Target, a RelE/StbE family addiction module toxin from bacteria: MLEIELKKKFTKDLKKYILNQKIELEVFDLVVENLRNQIPLDKRFKDHALSGTYKGCRECHIKPDVLLVYRVKDNVLTLVRLGSHSELF

Starting nanobody (VHH): QVQLQESGGGLVQPGGSLRLSCAASGFQLILYDMSWVRQAPGEGREWVSTIESDGGRTYYADSVEGRFTIARDNVKNTLYLLMDSLKSDDTAVYYCARILFGAIRGNYLYWGQGTQVTVSS

Folding the sequences together gives this model.
Amino acid sequence: MLEIELKKKFTKDLKKYILNQKIELEVFDLVVENLRNQIPLDKRFKDHALSGTYKGCRECHIKPDVLLVYRVKDNVLTLVRLGSHSELF
Amino acid sequence: QVQLQESGGGLVQPGGSLRLSCAASGFQLILYDMSWVRQAPGEGREWVSTIESDGGRTYYADSVEGRFTIARDNVKNTLYLLMDSLKSDDTAVYYCARILFGAIRGNYLYWGQGTQVTVSS
């Protein structure tokens, strides 16, 4: 299992999305648990590598316009950002 | 599946100490604000303490501040309540709970089954 780290921006992103009821927490918890156990995500989550500013990171879709940006390196799952495409890019 | 399991309760003399544990499964504790809540016989549930997900800031009810410490271990995915200087008024079933962000206390999504703490002279 991977260790988990959170970026401060991610924690703020998540709190905002929870407070505004823009995220299904059961789905989010499932995705994070799969990532931490290195289980391949279901293809509906559209998991893929990022380039440019987020080189070294991946993103997946908790739902169509709720993106989780994360990184796996050195046995650590780092949660980097959570938000819509326009908010993050 | 989200589950919370409390343990570590027991019988202790006034002035004694206990450490309660709450093992979480199905989610990562670090992501959420977490609370301890207690219920004495014949009474409603009373908020005890909260630890925030971001930065780990802690909050305590006036009745326990200075005596109880909330902590979490992200490697073990376990929440703790370290109780010192216990009084008979601390006798209760203690629950850990996952709460909504923005509320130091109040709205709880998930609860454990509880662990009994009895402080008797």
């Amino acid at each position: 299992m991977l260790e988990i780290e959170l970026k401060k921006k991610f924690t703020k992103d998540l709190k905002k999305y929870i407070l505004n009821q823009k995220i299904e927490l059961e789905v989010f918890d499932l995705v994070v648990e799969n990532l931490r156990n290195q289980i391949p995500l279901d293809k509906r989550f559209k998991d893929h590598a990022l380039s440019g500013t987020y080189k070294g990171c991946r993103e997946c879709h908790i739902k169509p316009d709720v993106l989780l940006v994360y990184r796996v390196k050195d046995n650590v799952l780092t949660l980097v950002r959570l938000g819509s495409h326009s908010e993050l890019f | 599946q989200v589950q919370l399991q409390e343990s570590g309760g027991g019988l202790v003399q006034p002035g004694g100490s206990l450490r309660l544990s709450c093992a979480a499964s199905g989610f990562q504790l670090i992501l959420y604000d977490m609370s301890w809540v207690r219920q004495a016989p014949g009474e409603g549930r009373e908020w005890v303490s909260t630890i925030e997900s971001d930065g780990g800031r802690t909050y305590y009810a006036d009745s326990v501040e200075g005596r109880f410490t909330i902590a979490r271990d992200n490697v073990k995915n376990t929440l703790y309540l370290l109780m010192d200087s216990l009084k008979s008024d601390d006798t209760a079933v203690y629950y850990c709970a996952r709460i909504l962000f923005g509320a130091i206390r109040g709205n709880y999504l998930y609860w454990g089954q509880g662990t009994q703490v009895t402080v008797s002279s």

The site is mostly helical, with hydrophobic target residues such as Leu14, Ile18, Leu19 and Phe28 among the charged Lys15, Asp29, Glu33 and Arg36. A strand adds Ile4 and Leu6. The starting binder meets this surface mainly through CDR1. Residues are numbered sequentially along each chain, not by an antibody scheme. All structures and outcomes here are model predictions, so experiments might show otherwise. Each design is made from the best so far, called the incumbent, and compared with it.

The first design changes phenylalanine 27 to histidine in CDR1 and phenylalanine 101 to isoleucine in CDR3. Put simply, the pair is predicted to make the binder stick less tightly. His27 still lies against the target's Asp29, while Ile101 keeps the target's Lys15 but loses Leu19. That lost hydrophobic contact may be the cost, though either substitution could be responsible.

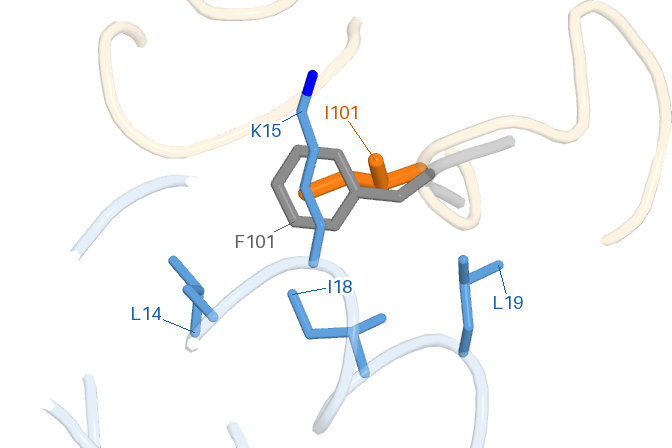
Phenylalanine 101 to isoleucine, with the old side chain in gray, the new one in orange, and target Leu14, Lys15, Ile18 and Leu19 in blue. These views use one predicted model apiece and draw its polar contacts as dashes; a bond that most other predictions lack is treated as absent in the text.

The aspartate 54 to glutamate mutant, in CDR2, looks like a wash in the model. Both acids rest on the target's Thr11, and the extra length finds no new partner. The starting design remains the incumbent.

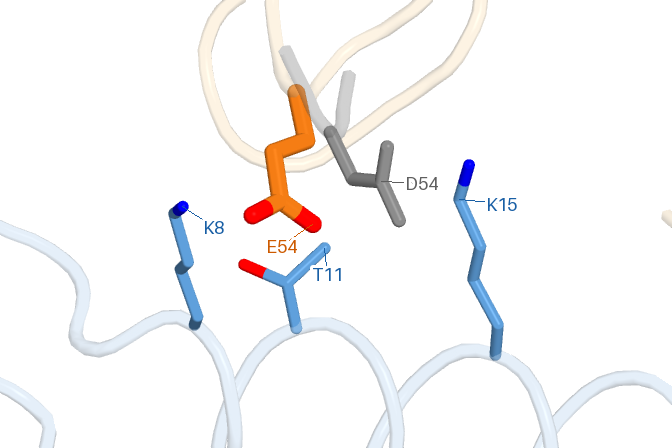
Aspartate 54 to glutamate, with target Lys8, Thr11 and Lys15.

Serine 53 to phenylalanine, also in CDR2, gives about the same computed affinity. Serine only grazes the target, whereas the ring lies against target Leu6, Thr11 and Lys15. CDR1 gains contacts with the target's Val32 and Glu33 but loses those with Leu14 and Ile18, so the changes may cancel.

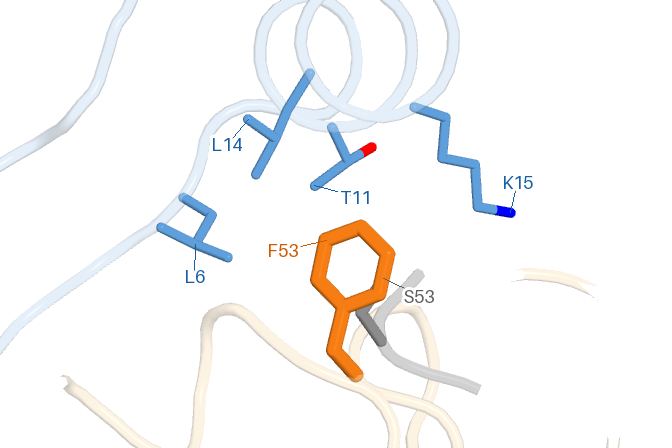
Serine 53 to phenylalanine, with target Leu6, Thr11, Leu14 and Lys15.

The binding prediction for tyrosine 32 to phenylalanine in CDR1, together with aspartate 54 to serine, is a large loss. The binder can no longer be placed reliably on the target. In the incumbent, Tyr32 sits against target Ile18, Leu25 and Asp29 and hydrogen bonds to that aspartate. Losing the hydroxyl is a plausible cause, but Ser54 cannot be excluded.

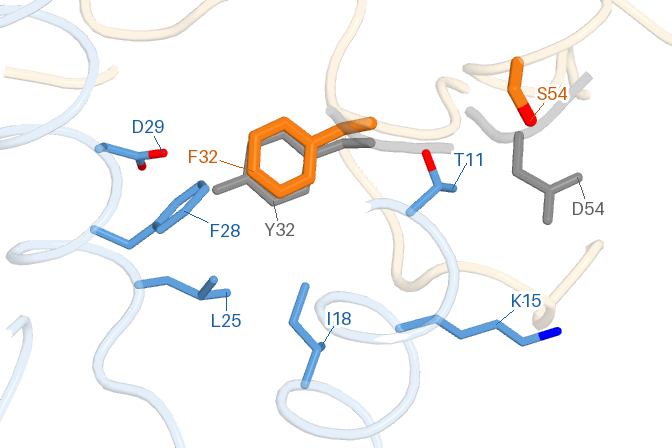
Tyrosine 32 to phenylalanine and aspartate 54 to serine, with target Thr11, Ile18, Leu25 and Asp29.

If the binder takes on glycine 26 to asparagine and tyrosine 32 to leucine, both in CDR1, its engagement is expected to be severely impaired. Again there is no dependable model of the complex. Gly26 only skirts the target's Asp29 and Glu33, so suspicion falls on Leu32, which has neither ring nor hydroxyl, although the substitutions are not tested apart.

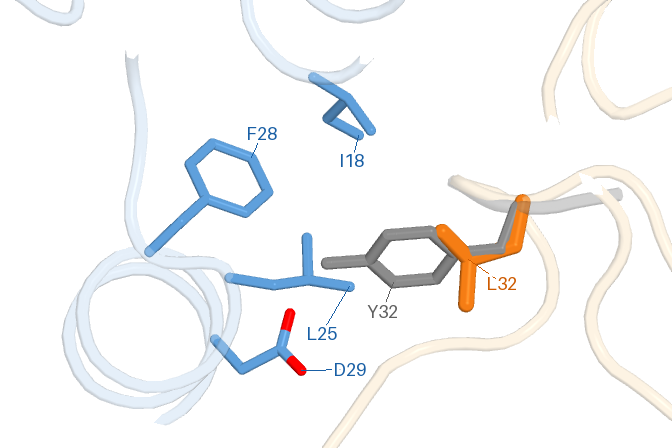
Tyrosine 32 to leucine, with target Ile18, Leu25, Phe28 and Asp29.

Changing phenylalanine 27 to arginine and, in CDR3, arginine 98 to asparagine is predicted to leave an equally good binder. Asn98 gives up the salt bridge to the target's Asp29, and Arg27 forms one in its place, while the binder's Tyr32 packs less closely against that aspartate. Apparently either loop can supply the positive charge. The incumbent is unchanged.

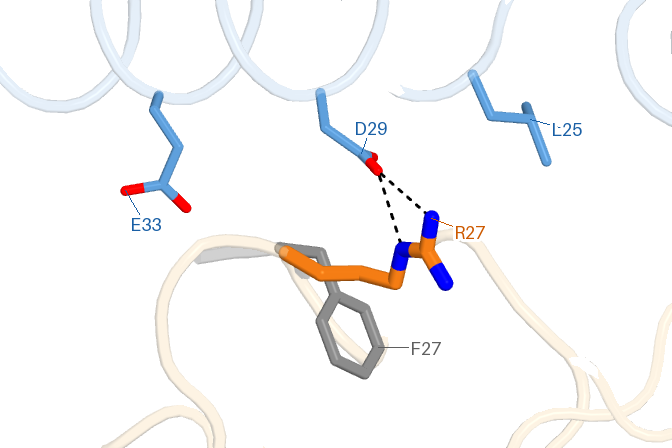
Phenylalanine 27 to arginine, with target Leu25, Asp29 and Glu33.

Put simply, aspartate 54 to glycine makes the modelled binder stick more tightly. Aspartate rests on the target's Thr11, while glycine only brushes Thr11 and Leu6, so added contact is not the explanation. Glycine may ease the CDR2 turn or avoid the cost of partly burying an acid, which glutamate would not do. This design becomes the incumbent.

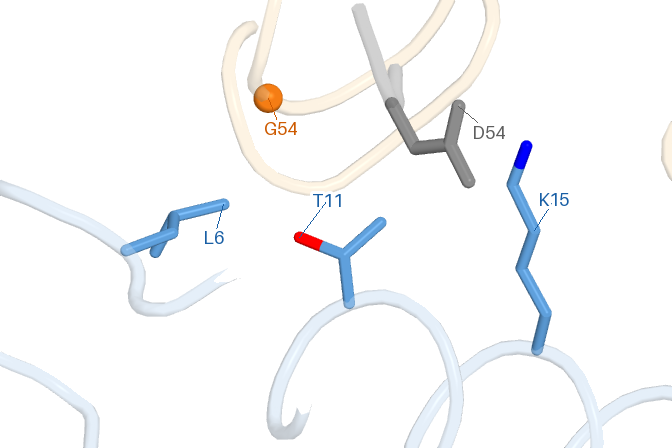
Aspartate 54 to glycine, with target Leu6, Thr11 and Lys15.

The mutant combining leucine 31 to tyrosine in CDR1 with phenylalanine 101 to tryptophan looks like a long step backward in the prediction, which finds no reliable bound arrangement. In the incumbent, Leu31 nestles among target Leu6, Phe10, Leu14 and Phe28, and Phe101 touches target Leu19. Both replacements are larger, and either may crowd the interface.

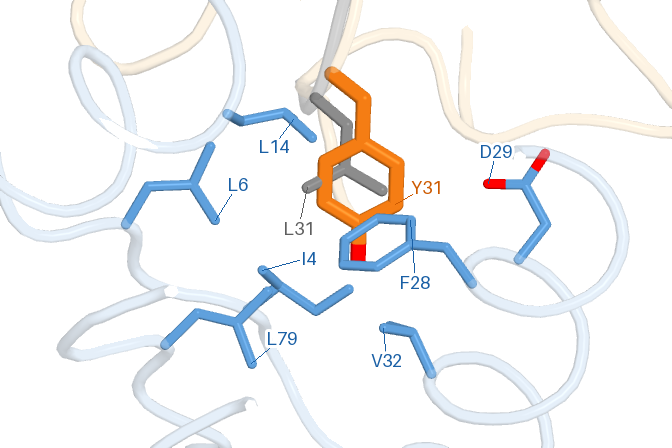
Leucine 31 to tyrosine, with target Ile4, Leu6, Leu14, Phe28, Val32 and Leu79.

Glycine 55 to aspartate in CDR2, with phenylalanine 101 to proline, gives a gain in computed affinity. Position 55 makes no lasting contact before or after. Where Phe101 reaches only the target's Leu19, Pro101 fits against Lys15, Ile18 and Leu19. Its compact ring may sit closer to the helix and stiffen CDR3, though this pair alone cannot assign the credit. Both substitutions are carried forward.

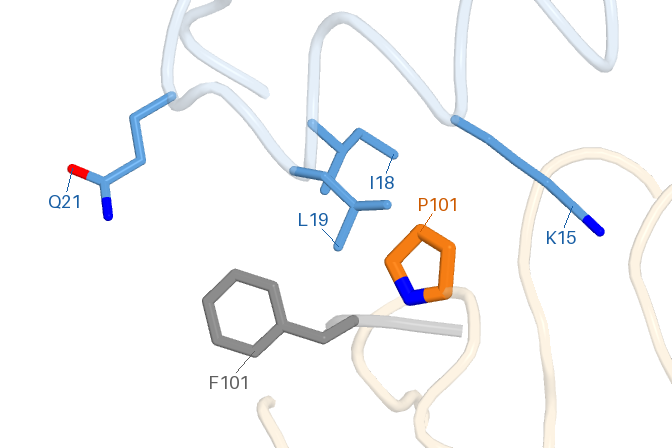
Phenylalanine 101 to proline, with target Lys15, Ile18, Leu19 and Gln21.

The binding prediction for glycine 26 to leucine, with leucine 100 to glutamine in CDR3, is essentially no change. Leu26 stays at the fringe of the target's Asp29 and Glu33. Position 100 trades a glancing touch on target Ile18 for packing against Leu19, with no evident benefit. Neither substitution is kept.

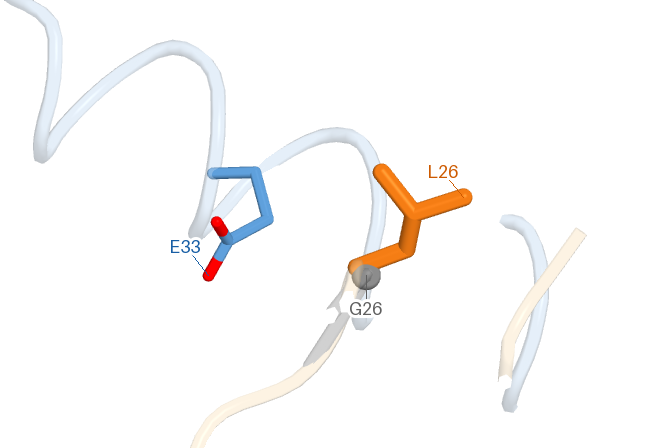
Glycine 26 to leucine, with target Glu33.

If the binder takes on glutamine 28 to valine and aspartate 33 to alanine, both in CDR1, its engagement is expected to be enhanced. Val28 gives up hydrogen bonds to target Glu33 and Arg36 and lies against Ile4, Val32, Glu33 and Arg36. Ala33 loses a salt bridge to the target's Lys15, and the binder's Leu100 now settles on that lysine and Ile18. The binder's Leu31 shifts from target Leu6 and Phe10 toward Val32, and its Ile30 also leaves Leu6. Removing the aspartate may let CDR3 close onto the helix, which could outweigh the salt bridge. This design becomes the incumbent.

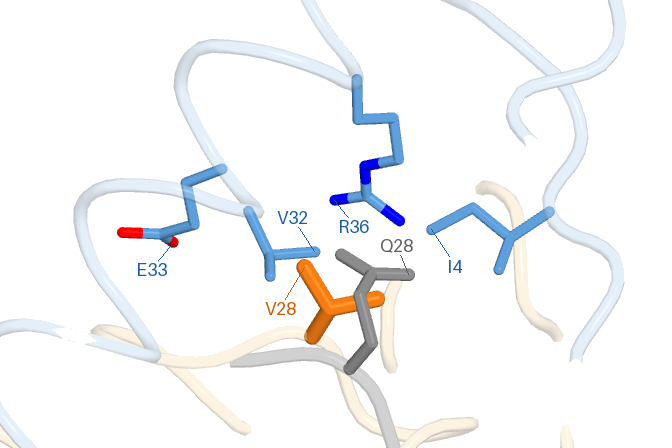
Glutamine 28 to valine, with target Ile4, Val32, Glu33 and Arg36.

Changing asparagine 107 to glycine in CDR3 is predicted to leave a weaker binder. Asn107 merely grazes the target's Leu19, and glycine makes no stable contact, but the effects spread. The binder's Val28 loses target Glu33 and Arg36 and its Leu100 loses Lys15, while CDR1 returns to target Leu6 and Phe10. Glycine may loosen the loop and alter how the binder sits. Asn107 stays.

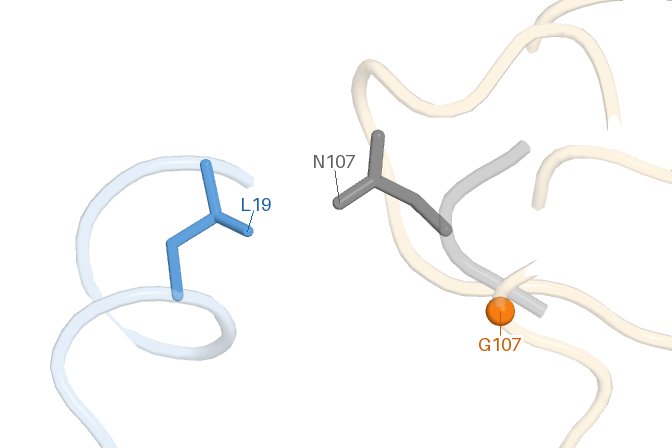
Asparagine 107 to glycine, with target Leu19.

Put simply, proline 101 to phenylalanine makes the modelled binder stick far less tightly. Phenylalanine keeps proline's contacts with target Leu14 and Ile18 and adds Lys15, but the neighbouring binder residue Leu100 loses target Lys15, Ile18 and Leu19. This lone substitution shows that proline matters to the prediction, probably because it holds Leu100 against the helix.

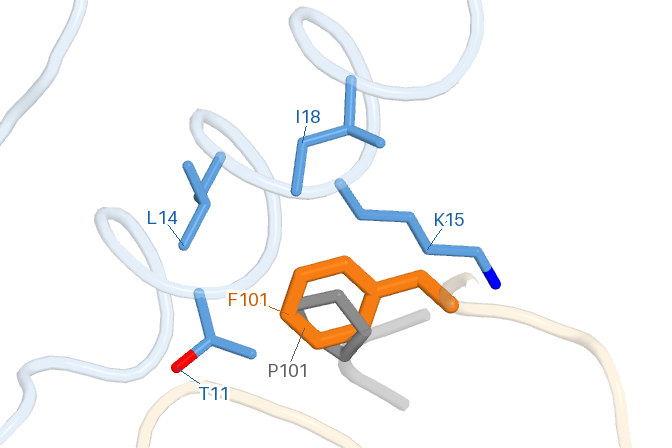
Proline 101 to phenylalanine, with target Thr11, Leu14, Lys15 and Ile18.

The valine 28 to glutamine mutant looks like a wash in the model. Glutamine keeps the target's Ile4 and Arg36, exchanging the packing on Val32 and Glu33 for a hydrogen bond to Arg36. Val28 stays, but the tie suggests that the earlier paired gain owes more to the binder's Ala33.

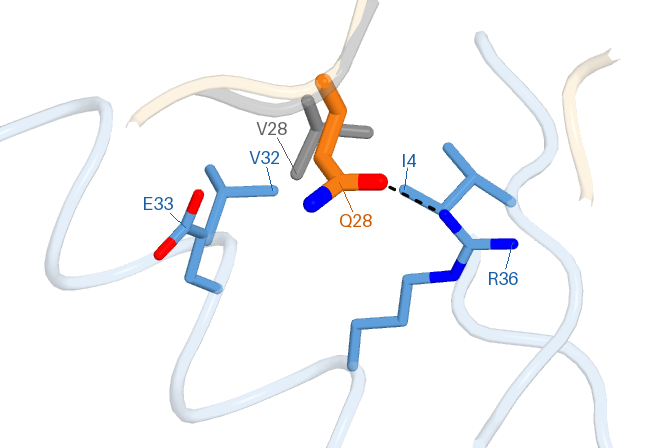
Valine 28 to glutamine, with target Ile4, Val32, Glu33 and Arg36.

Isoleucine 30 to threonine in CDR1, with leucine 100 to glycine, gives a large loss in computed affinity. Thr30 still touches the target's Ile4, but Gly100 abandons target Lys15, Ile18 and Leu19. The binder's Pro101 and Leu109 also lose target Leu14 and Ile18 respectively, and a new hydrogen bond from binder Asn77 to target Arg36 does not compensate. The missing leucine is the likelier cause, though it is not isolated.

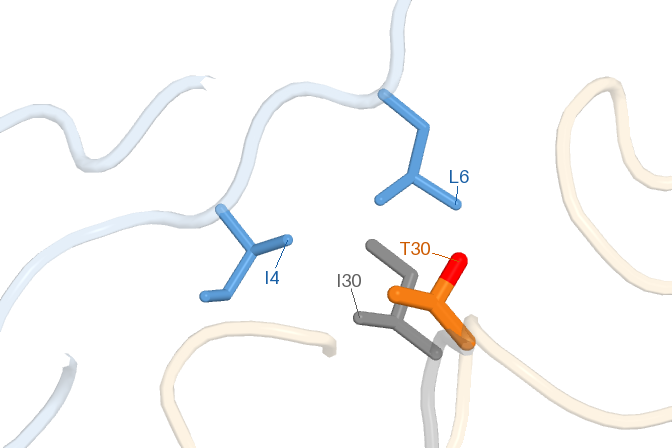
Isoleucine 30 to threonine, with target Ile4 and Leu6.

The binding prediction for valine 28 to threonine with serine 53 to glycine is a loss. Thr28 keeps target Ile4 and Arg36 but not Val32 or Glu33, and Gly53 loses a light touch on target Leu6 and Thr11. Glutamine at 28 sheds the same packing without penalty, so the cause may be threonine's lack of a compensating hydrogen bond, or a more flexible CDR2.

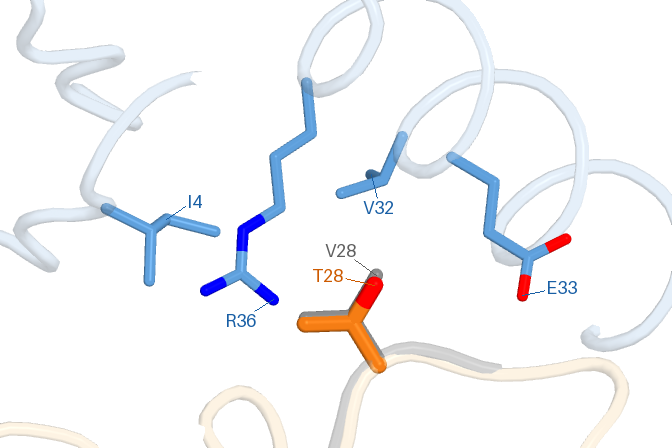
Valine 28 to threonine, with target Ile4, Val32, Glu33 and Arg36.

If the binder takes on valine 28 to glutamine and proline 101 to phenylalanine, its engagement is expected to be severely impaired. Gln28 lies against target Ile4 and Arg36 and hydrogen bonds to Glu33. Phe101 hardly reaches the target's Leu19, and the binder's Leu100 again comes off the helix. The matching single substitutions point to the loss of proline as the cause.

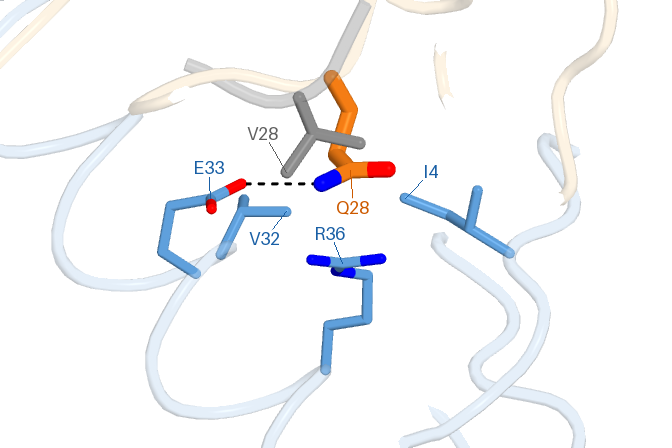
Valine 28 to glutamine, shown beside target Ile4, Val32, Glu33 and Arg36.

Changing leucine 100 to tyrosine is predicted to leave a weaker binder. Tyrosine meets the same target residues, Lys15, Ile18 and Leu19, and the binder's Leu31 regains target Leu6, so the contacts do not explain the loss. A flat ring with a polar tip may simply fit this patch less well than leucine.

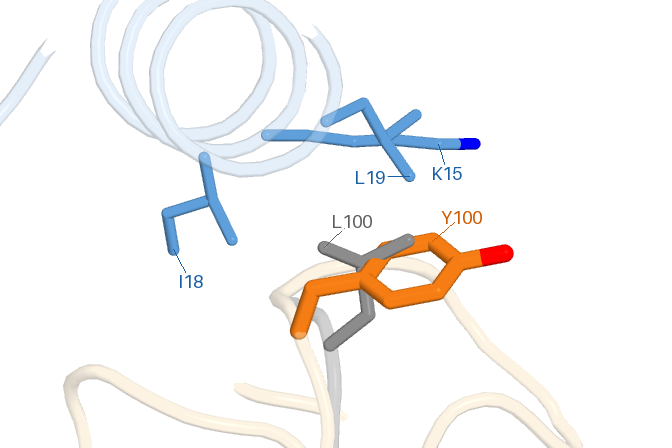
Leucine 100 to tyrosine, with target Lys15, Ile18 and Leu19.

The best design overall carries glutamine 28 to valine, aspartate 33 to alanine, aspartate 54 to glycine, glycine 55 to aspartate and phenylalanine 101 to proline. It is predicted to bind far better than the start, and its interface is modelled with confidence.

Final nanobody: QVQLQESGGGLVQPGGSLRLSCAASGFVLILYAMSWVRQAPGEGREWVSTIESGDGRTYYADSVEGRFTIARDNVKNTLYLLMDSLKSDDTAVYYCARILPGAIRGNYLYWGQGTQVTVSS

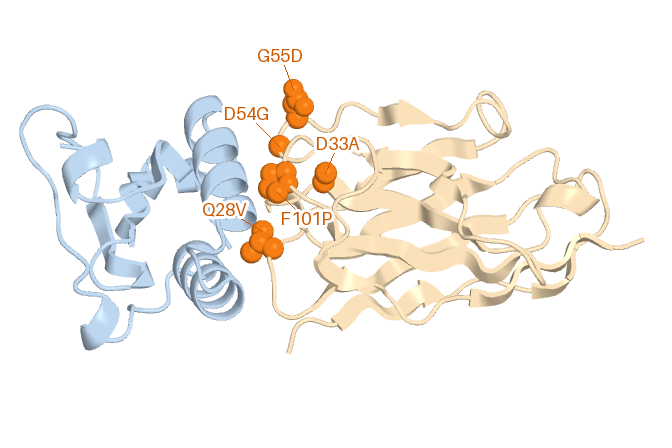
The whole final complex, with the target in pale blue, the binder in pale orange and the side chains that differ from the start as orange spheres.

The predictions favor a binder that covers the target's helical patch of Leu14, Lys15, Ile18 and Leu19 with aliphatic CDR3 side chains: leucine at 100, proline at 101 and support from Leu109. The target's Asp29 is met by a hydrogen bond from binder Tyr32 and a salt bridge from an arginine, at 98 or alternatively at 27. In CDR1, Ile30 and Leu31 provide hydrophobic cover for target Ile4, Phe28 and Val32, while position 28 accepts valine or glutamine. Glycine is favored over an acid at binder position 54, and alanine probably over aspartate at 33.

The binder substitutions to avoid are phenylalanine at 101, tyrosine at 100 and glycine at 107. On the weaker evidence of paired substitutions, the predictions also argue against replacing Tyr32, enlarging Leu31 or removing the side chain at 100.